# Fitting a nanobody to prephenate dehydratase

This site on an Actinomycetes prephenate dehydratase poses a mixed chemical problem. Hydrophobic side chains lie among histidines, small polar residues and exposed backbone, so a binder has to cover nonpolar surface while replacing the hydrogen bonds that polar groups give up when water leaves.

The target sequence, possibly a single domain of the enzyme: MPASPVTYTFLGPKGTFTEAALMQVPGAADAVRIPSSNVNTALDKVRDGSADAAMVPIENSVEGGVTATLDAIASGQELRIIREALVPISFVLVARPGVRISDIRRVSTHGHAWAQCRLWVEANMPDAEYVPGSSTAAAAMGLLDEEGVHYEAAICAPIVASEQPGLNVLAENIGDNPGAVTRFVLVSRPGVLPDRTGADKTTVVVPLPEDRPGA

The starting binder, a 125-residue nanobody: QVQLQESGGGLVQAGGSLRLSCAASGGIFGLATMGWFRQAPGKEREFVAASEWYDGLTYYADSVRGRFTISRDNAKNTVYLEMNSLKPEDTAVYYCAAQVSWETDYSEAENYDFWGQGTQVTVSS

Here is the predicted structure of the unmutated complex.
């Protein structure tokens, strides 16, 4: 047998774009994958050795989100970004078997996903009521709840459907911005995992933002 | 460094109103879900309300729906909690929090990356 299996953590729960980003890492599908509730907890697991690496989101279109994640990585014990993953932001409409789009009166999802699918919903389910969900994954998993839920369909990331055979995909690619992507980084302690970025001169040449006080 | 500072707590009689404020600094406000949580003595911290940065969406715990209103002022990087029709069971330390990723459950305290120090609200009968 080769070396001990790698343990990854990722900003979870299961069924998120962060999990989809982690699944791009070679061997991750067969590795131990532990969800973490927030970025700081994920990085703490890497620092204390309970995980070998963490997949965490990084947004580069607005400094606020990027700055906070980078600050968390830079604080405390040394960590390194060893890989970047780009995940297309796409949404699927899911329901239990036997439910048709024409049967749907209420749809649950996170407000961000609902807002990003507005055009599709107006065109295909104009009378559907929005049932606010605390996350896209929770809304989708609620459809499988034995106690039942007060909605017939959910909007979520495609990974939820691929991992949950009790959910049927009624529509794919329903997001209003088909070119949307989110950037994630895989972070580890120095020397624990191979650093794929060490020889990339293009990465070294790209100017970092300069002259930004407080960034 | 992200910092959250609550203000506006105090003592109020049942039926009264208070407005809490949470000023955010360090570049988090424009991309974060901003949440209010509360913790009564001997109880776990519980969700009260949250405000999304995207599309103005707001969420409320059932125990406060219709009585509390969360709002935000993006120009001041501040989120507010207007508390009306206050009850003794609303007595708690109220915490402001910020969540980096919208993908995590906004109703779970463990999913928030940054926290204020809290402000005491006491509702007398």
């Amino acid at each position: 047998m080769p070396a001990s299996p790698v343990t990854y953590t990722f900003l979870g729960p299961k069924g998120t774009f962060t999990e989809a980003a982690l699944m791009q890492v070679p061997g991750a599908a067969d590795a131990v994958r532990i969800p973490s509730s927030n970025v700081n907890t994920a990085l703490d697991k890497v620092r204390d050795g309970s995980a070998d690496a963490a997949m965490v989101p990084i947004e580069n279109s607005v400094e606020g989100g990027v700055t906070a994640t980078l600050d968390a990585i830079a604080s405390g014990q040394e960590l390194r970004i060893i890989r970047e993953a780009l995940v297309p932001i796409s949404f699927v409409l899911v329901a239990r078997p036997g439910v048709r789009i024409s049967d749907i009166r209420r749809v649950s999802t996170h407000g961000h996903a609902w807002a990003q699918c507005r055009l599709w919903v107006e065109a295909n389910m104009p009378d559907a009521e929005y049932v606010p969900g605390s996350s896209t994954a929770a809304a989708a998993m609620g459809l499988l709840d034995e106690e039942g839920v007060h909605y017939e369909a959910a909007i979520c990331a495609p990974i939820v459907a691929s991992e949950q055979p009790g959910l049927n995909v009624l529509a794919e690619n329903i997001g209003d911005n088909p070119g949307a992507v989110t950037r994630f980084v895989l972070v580890s302690r120095p020397g624990v995992l191979p650093d794929r970025t060490g020889a990339d001169k293009t990465t070294v040449v790209v100017p970092l933002p300069e002259d930004r006080p407080g960034a | 460094q992200v910092q959250l500072q609550e203000s506006g707590g105090g003592l109020v009689q049942a039926g009264g109103s208070l407005r809490l404020s949470c000023a955010a600094s360090g570049g988090i406000f424009g991309l974060a879900t901003m949440g209010w949580f509360r913790q009564a003595p001997g109880k776990e911290r519980e969700f009260v309300a949250a405000s999304e940065w995207y599309d103005g969406l707001t969420y409320y715990a059932d125990s406060v729906r219709g009585r509390f209103t969360i709002s935000r002022d993006n120009a001041k990087n501040t989120v507010y909690l207007e508390m009306n029709s206050l009850k003794p069971e609303d007595t708690a330390v109220y915490y402001c929090a910020a969540q980096v990723s919208w993908e995590t459950d906004y109703s779970e305290a463990e999913n928030y990356d940054f926290w204020g120090q809290g402000t005491q609200v006491t509702v007398s009968s």

Numbering runs sequentially along each chain and follows no antibody scheme. The nanobody meets the target through its CDR2 and CDR3 loops. Each mutant is built from and compared with the reference, the best design up to that point. Every structure here is modelled, and every statement about binding is a prediction drawn from it, not a measurement.

## 1. Y106R

The binder's Y106, in CDR3, rests against target S134, and the mutation makes it arginine. From what the model says, Y106R likely diminishes binding greatly.

The mutant has no reliably placed complex to inspect. A flexible, charged chain may be a poor substitute for a flat ring here. The starting design remains the reference.

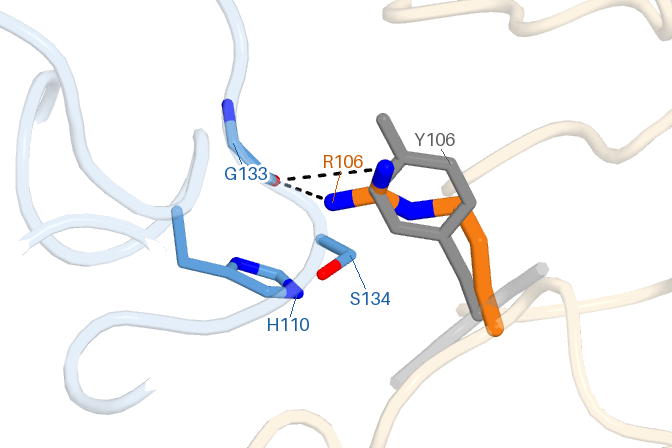
Y106R, with the old side chain in gray, the new one in orange, and target H110, G133 and S134 in blue. Here and below, any dashes link polar atoms that lie close in one sampled model; the text follows the consensus of the predictions, so the two can differ.

## 2. D105S

D105 in CDR3 touches target S134 and hydrogen bonds to it. After its change to serine, the predicted affinity is lower, so the reference stands.

Serine only grazes S134, without the hydrogen bond. Binder T104 also leaves target L11, while binder L31 meets target E63. The shorter side chain probably cannot reach its partner as aspartate does.

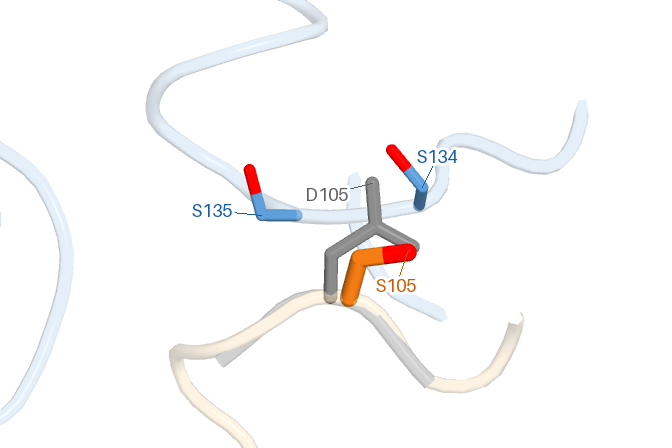
D105S beside target S134 and S135.

## 3. W102L

Leucine replaces W102 of CDR3, which lies against target F17, F91, H110 and H112 and hydrogen bonds to H110 through its backbone. This mutant is predicted to bind far less tightly than the reference and is set aside.

The model cannot place it with confidence. Leucine is hydrophobic too, but probably too small to span the rings that the indole touches.

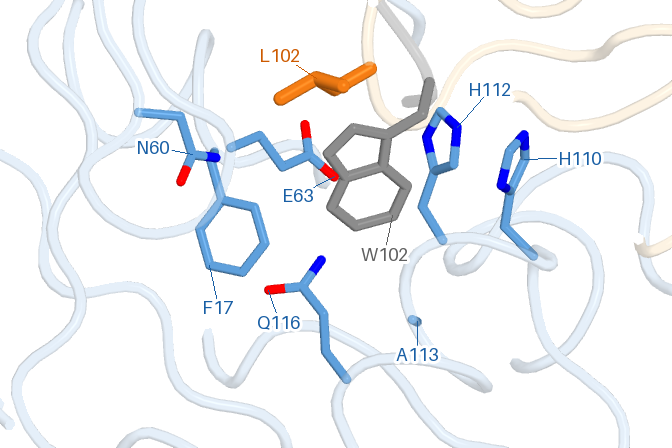
W102L among target residues including F17, H110 and H112.

## 4. S101G

S101 in CDR3 contacts target L11, and glycine removes its side chain. The model suggests that S101G likely diminishes binding sharply, so serine stays.

No dependable arrangement of the complex emerges. Glycine frees the backbone, so it may loosen the loop beside binder W102, though the contacts alone do not establish a cause.

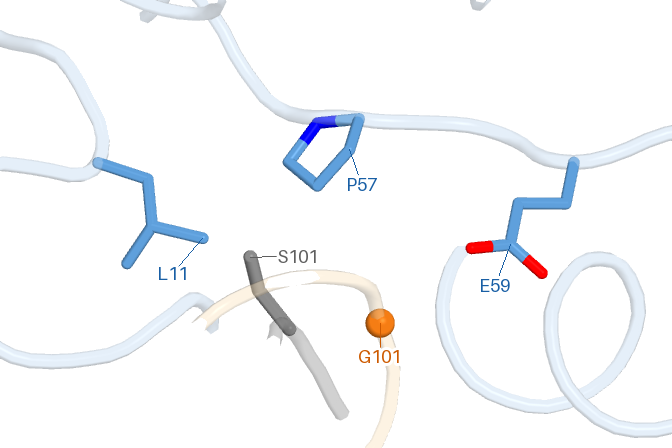
S101G laid onto the earlier design's pose, with target L11, P57 and E59.

## 5. N111G

The binder's N111, in CDR3, sits against target S37, and glycine removes its side chain. After N111G, the computed affinity is higher, and this mutant becomes the reference.

The glycine only brushes target S37 and N38. Binder E52 loses its contact and hydrogen bond with target H112, and binder S101 eases away from target L11. These losses do not explain a gain; perhaps glycine relieves crowding or backbone strain.

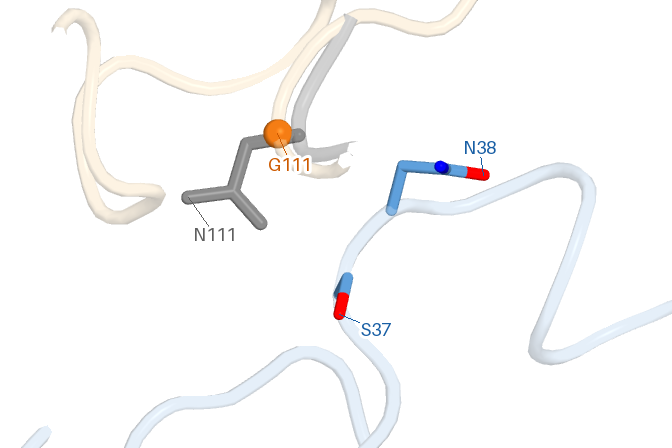
N111G next to target S37 and N38.

## 6. Y106D

In the new reference, Y106 of CDR3 touches target H110, G133 and S134, and its backbone hydrogen bonds to that of S134. The mutant with aspartate here is expected to bind far less tightly than the reference and is dropped.

Its position on the target is uncertain. Since both charges now fare badly, the position seems to need neutral bulk.

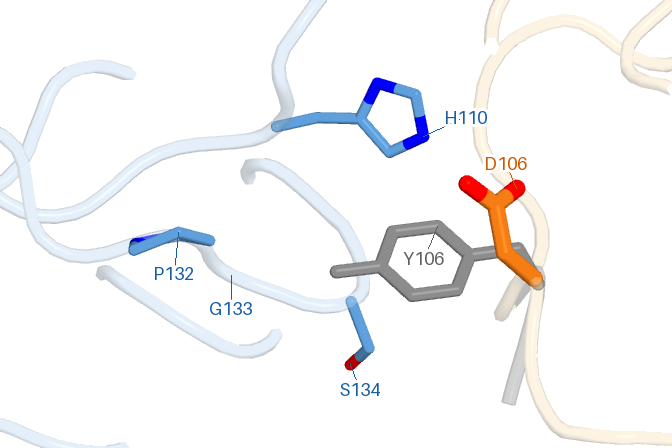
Y106D with target H110, P132, G133 and S134.

## 7. S101D

S101 of CDR3, now only skimming target L11 and P57, becomes aspartate. According to the model, S101D likely weakens binding greatly, and the reference is unchanged.

There is no trustworthy complex to read. A carboxylate may be costly beside these nonpolar residues. With glycine also disfavored, serine may support the loop's shape in a way its sparse contacts do not reveal.

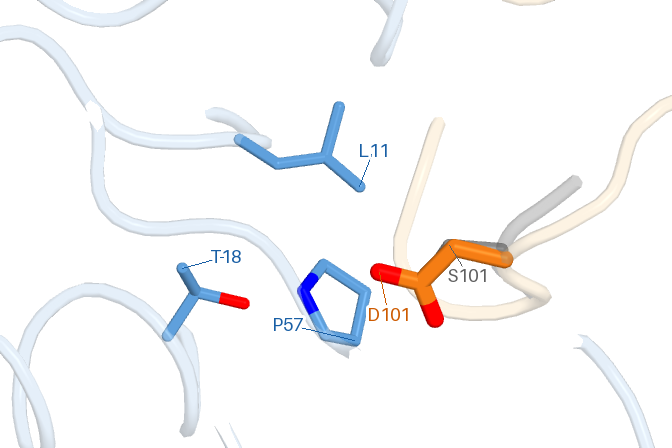
S101D near target L11, T18 and P57.

## 8. Y106I

Isoleucine replaces Y106, the CDR3 ring that lies along target H110, G133 and S134. After Y106I, the modelled affinity is lower, so tyrosine stays.

Isoleucine keeps H110, S134 and the backbone hydrogen bond but loses G133, while binder D105 gains contact with target S135. The penalty is smaller than with either charged residue, suggesting that hydrophobic bulk does part of tyrosine's job.

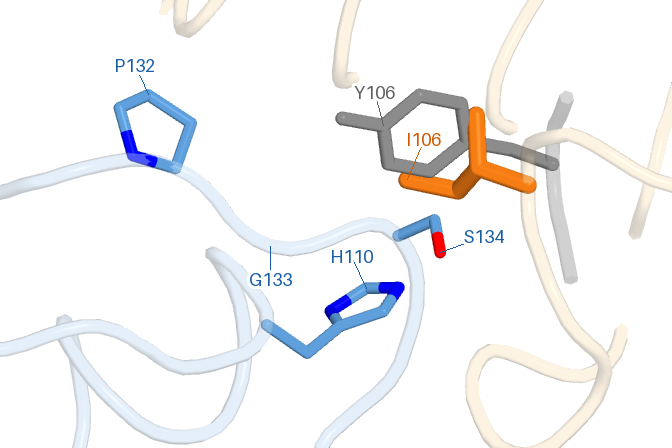
Y106I alongside target H110, P132, G133 and S134.

## 9. W102Q

W102, the CDR3 residue nestled among target F17, F91, H110 and H112, becomes glutamine. This mutant is predicted to bind much less tightly than the reference and is not kept.

The model finds no convincing placement. Neither a polar amide nor nonpolar leucine substitutes for tryptophan, which points to a need for its broad aromatic surface.

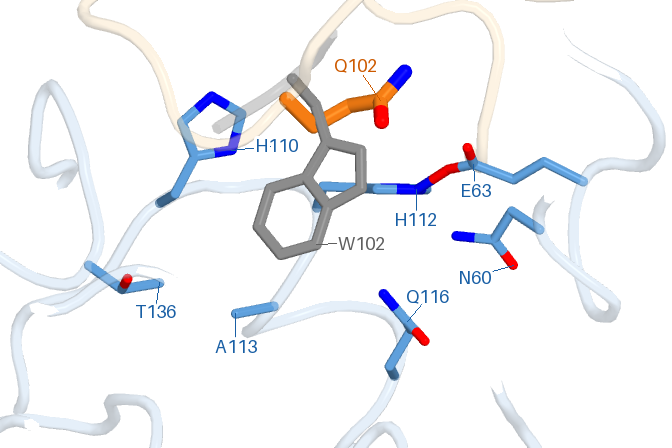
W102Q with target residues including H110, H112 and T136.

## 10. D113L

D113 in CDR3 touches target N38, hydrogen bonds to the backbone of V39 and N40, and bonds to N40 through its own backbone. From what the model says, changing it to leucine likely diminishes binding severely. Aspartate is retained.

The mutant's binding mode is unresolved. Leucine is similar in shape, but its side chain accepts no hydrogen bonds, probably leaving the target's backbone amides without a partner.

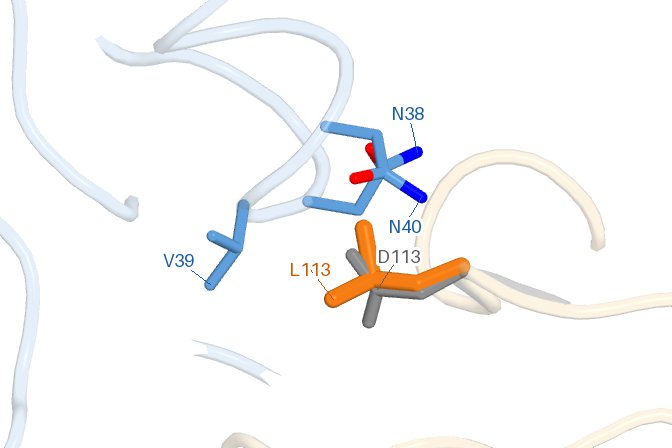
D113L overlaid on the earlier design's pose, with target N38, V39 and N40.

## 11. V100L

V100 in CDR3 contacts target V39, and leucine lengthens it by one carbon. After V100L, the predicted affinity is higher. The reference now carries N111G and V100L.

Leucine keeps V39 and also reaches target A68, plausibly filling spare hydrophobic space. Other shifts may contribute: binder W102 meets target T136, the backbone of binder Y112 hydrogen bonds to target N38, and binder Y54 trades target A115 for E63.

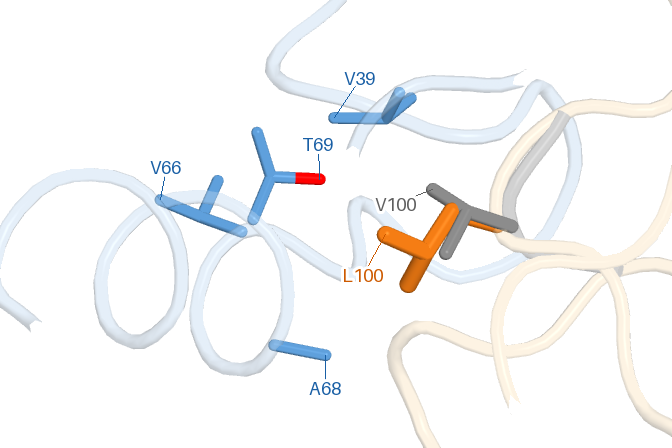
V100L with target V39, V66, A68 and T69.

## 12. E110D

The binder's E110, in CDR3, hydrogen bonds through its backbone to target N38, and aspartate shortens its side chain. This mutant is expected to bind about as tightly as the reference, which stays in place.

The backbone now bonds to target S37 as well, while binder Y54 loses target E63. A residue that works through its main chain can probably tolerate a small change that preserves charge.

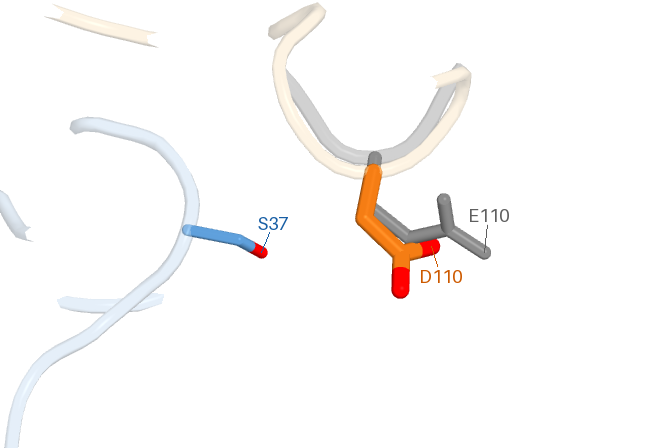
E110D beside target S37.

## 13. Y59E

Y59 in CDR2 lies against target G111 and P132 and hydrogen bonds to that glycine's backbone. The model indicates that a change to glutamate likely has little effect on binding, and tyrosine is kept.

Glutamate holds only the P132 contact, and binder Y54 gains one with target H112. The tyrosine's hydrogen bond appears either dispensable or offset by something else.

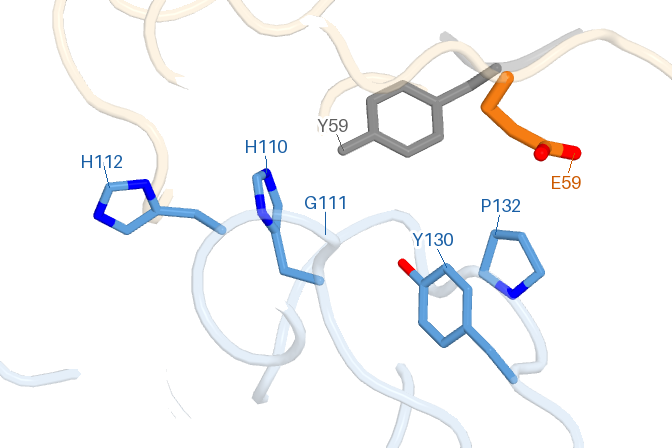
Y59E near target residues including G111, Y130 and P132.

## 14. Y59L

The same CDR2 tyrosine, with its contacts to target G111 and P132, becomes leucine. After Y59L, the computed affinity is lower, and the reference holds.

Leucine retains only P132, and binder Y54 again meets target H112. These contacts match the glutamate mutant's, so they cannot explain the difference. The position may prefer a side chain with a polar tip.

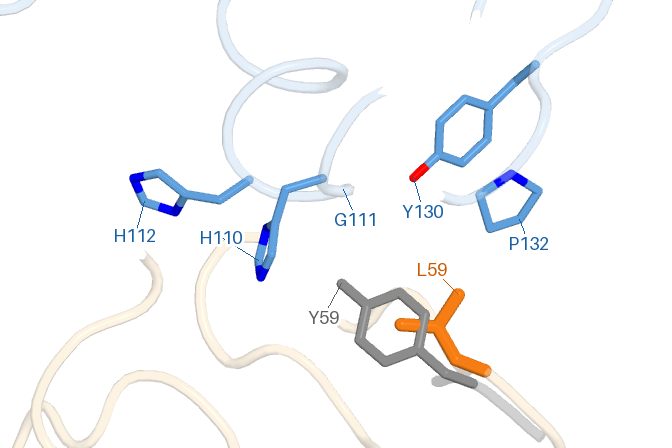
Y59L with target H110, G111, H112, Y130 and P132.

## 15. G111F

The binder's G111, in light contact with target S37 and N38 from CDR3, becomes phenylalanine. This mutant is predicted to bind far less tightly than the reference, so glycine remains.

Both the new ring and binder E110 press on target S37, and binder Y54 moves from target E63 to H112. However, binder W102 loses target T136, and binder Y112 loses its backbone hydrogen bond to target N38. Bulk here probably displaces the loop, consistent with glycine also outdoing asparagine.

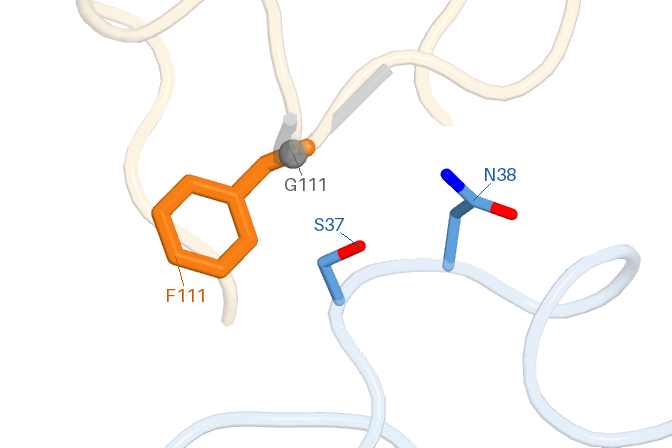
The binder's G111F next to target S37 and N38.

## 16. L57F

L57 in CDR2 touches target G111, and the mutation makes it phenylalanine. From what the model says, L57F likely enhances binding, and it joins the reference.

The ring keeps target G111 and extends to W114, A115 and Y130. Binder D55 gains a hydrogen bond to target H112, while binder Y54 loses target E63. Phenylalanine seems to cover a largely aromatic patch beyond leucine's reach.

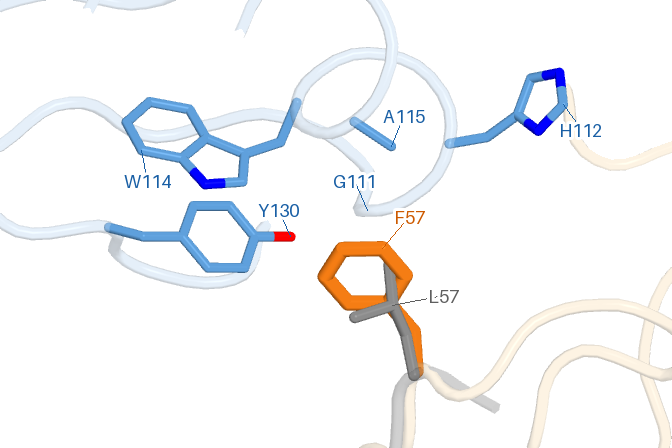
L57F with target G111, H112, W114, A115 and Y130.

## 17. T104W

T104 in CDR3 rests on target L11 and becomes tryptophan. After T104W, the predicted affinity is far lower, so threonine stays.

The model gives no reliable orientation for this mutant. There may be no room for an indole here, and forcing one in could disturb the binder's flanking E103 and D105.

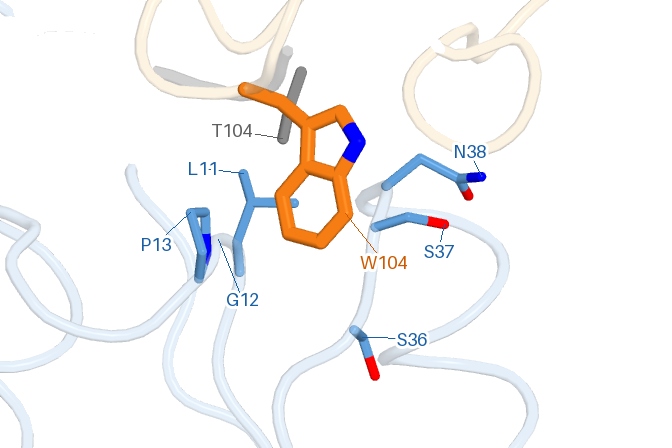
T104W among target residues including L11, G12, P13 and S37.

## The resulting design

The best design carries L57F, V100L and N111G. It is predicted to bind far better than the starting nanobody, and its interface is modelled with confidence.

Its sequence: QVQLQESGGGLVQAGGSLRLSCAASGGIFGLATMGWFRQAPGKEREFVAASEWYDGFTYYADSVRGRFTISRDNAKNTVYLEMNSLKPEDTAVYYCAAQLSWETDYSEAEGYDFWGQGTQVTVSS

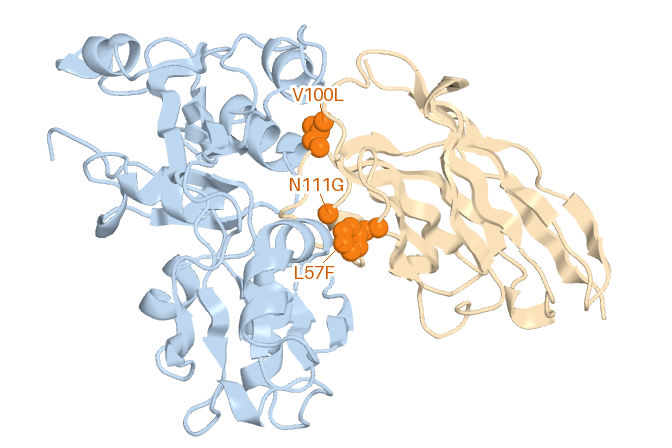
The final complex, with the target in pale blue, the binder in pale orange, and the side chains changed by L57F, V100L and N111G as orange spheres.

## What this target wants from a binder

The predictions favor an interface carried mainly by CDR3. They want large aromatics at binder W102, against target F17, H110 and H112, and at binder Y106, along target H110, G133 and S134. They also favor hydrogen bond acceptors at binder D105, facing target S134, and binder D113, facing the backbone of target V39 and N40. Binder E103 hydrogen bonds to target F17 and T18, though no mutant tests its importance.

Added hydrophobic bulk is favored where more nonpolar surface lies within reach: leucine at binder position 100 for target V39 and A68, and phenylalanine at binder position 57 for target W114, A115 and Y130. Elsewhere on the binder, small residues do best among those tried, with glycine at 111, serine at 101 and threonine at 104. Position 110 accepts either acidic residue, and 59 accepts tyrosine or glutamate more readily than leucine.

The predictions argue against shrinking the binder's W102, putting a charge at 106, removing the carboxylate at 105 or 113, and placing large rings at 104 or 111. They also caution against treating a lightly contacting residue such as S101 as free to change.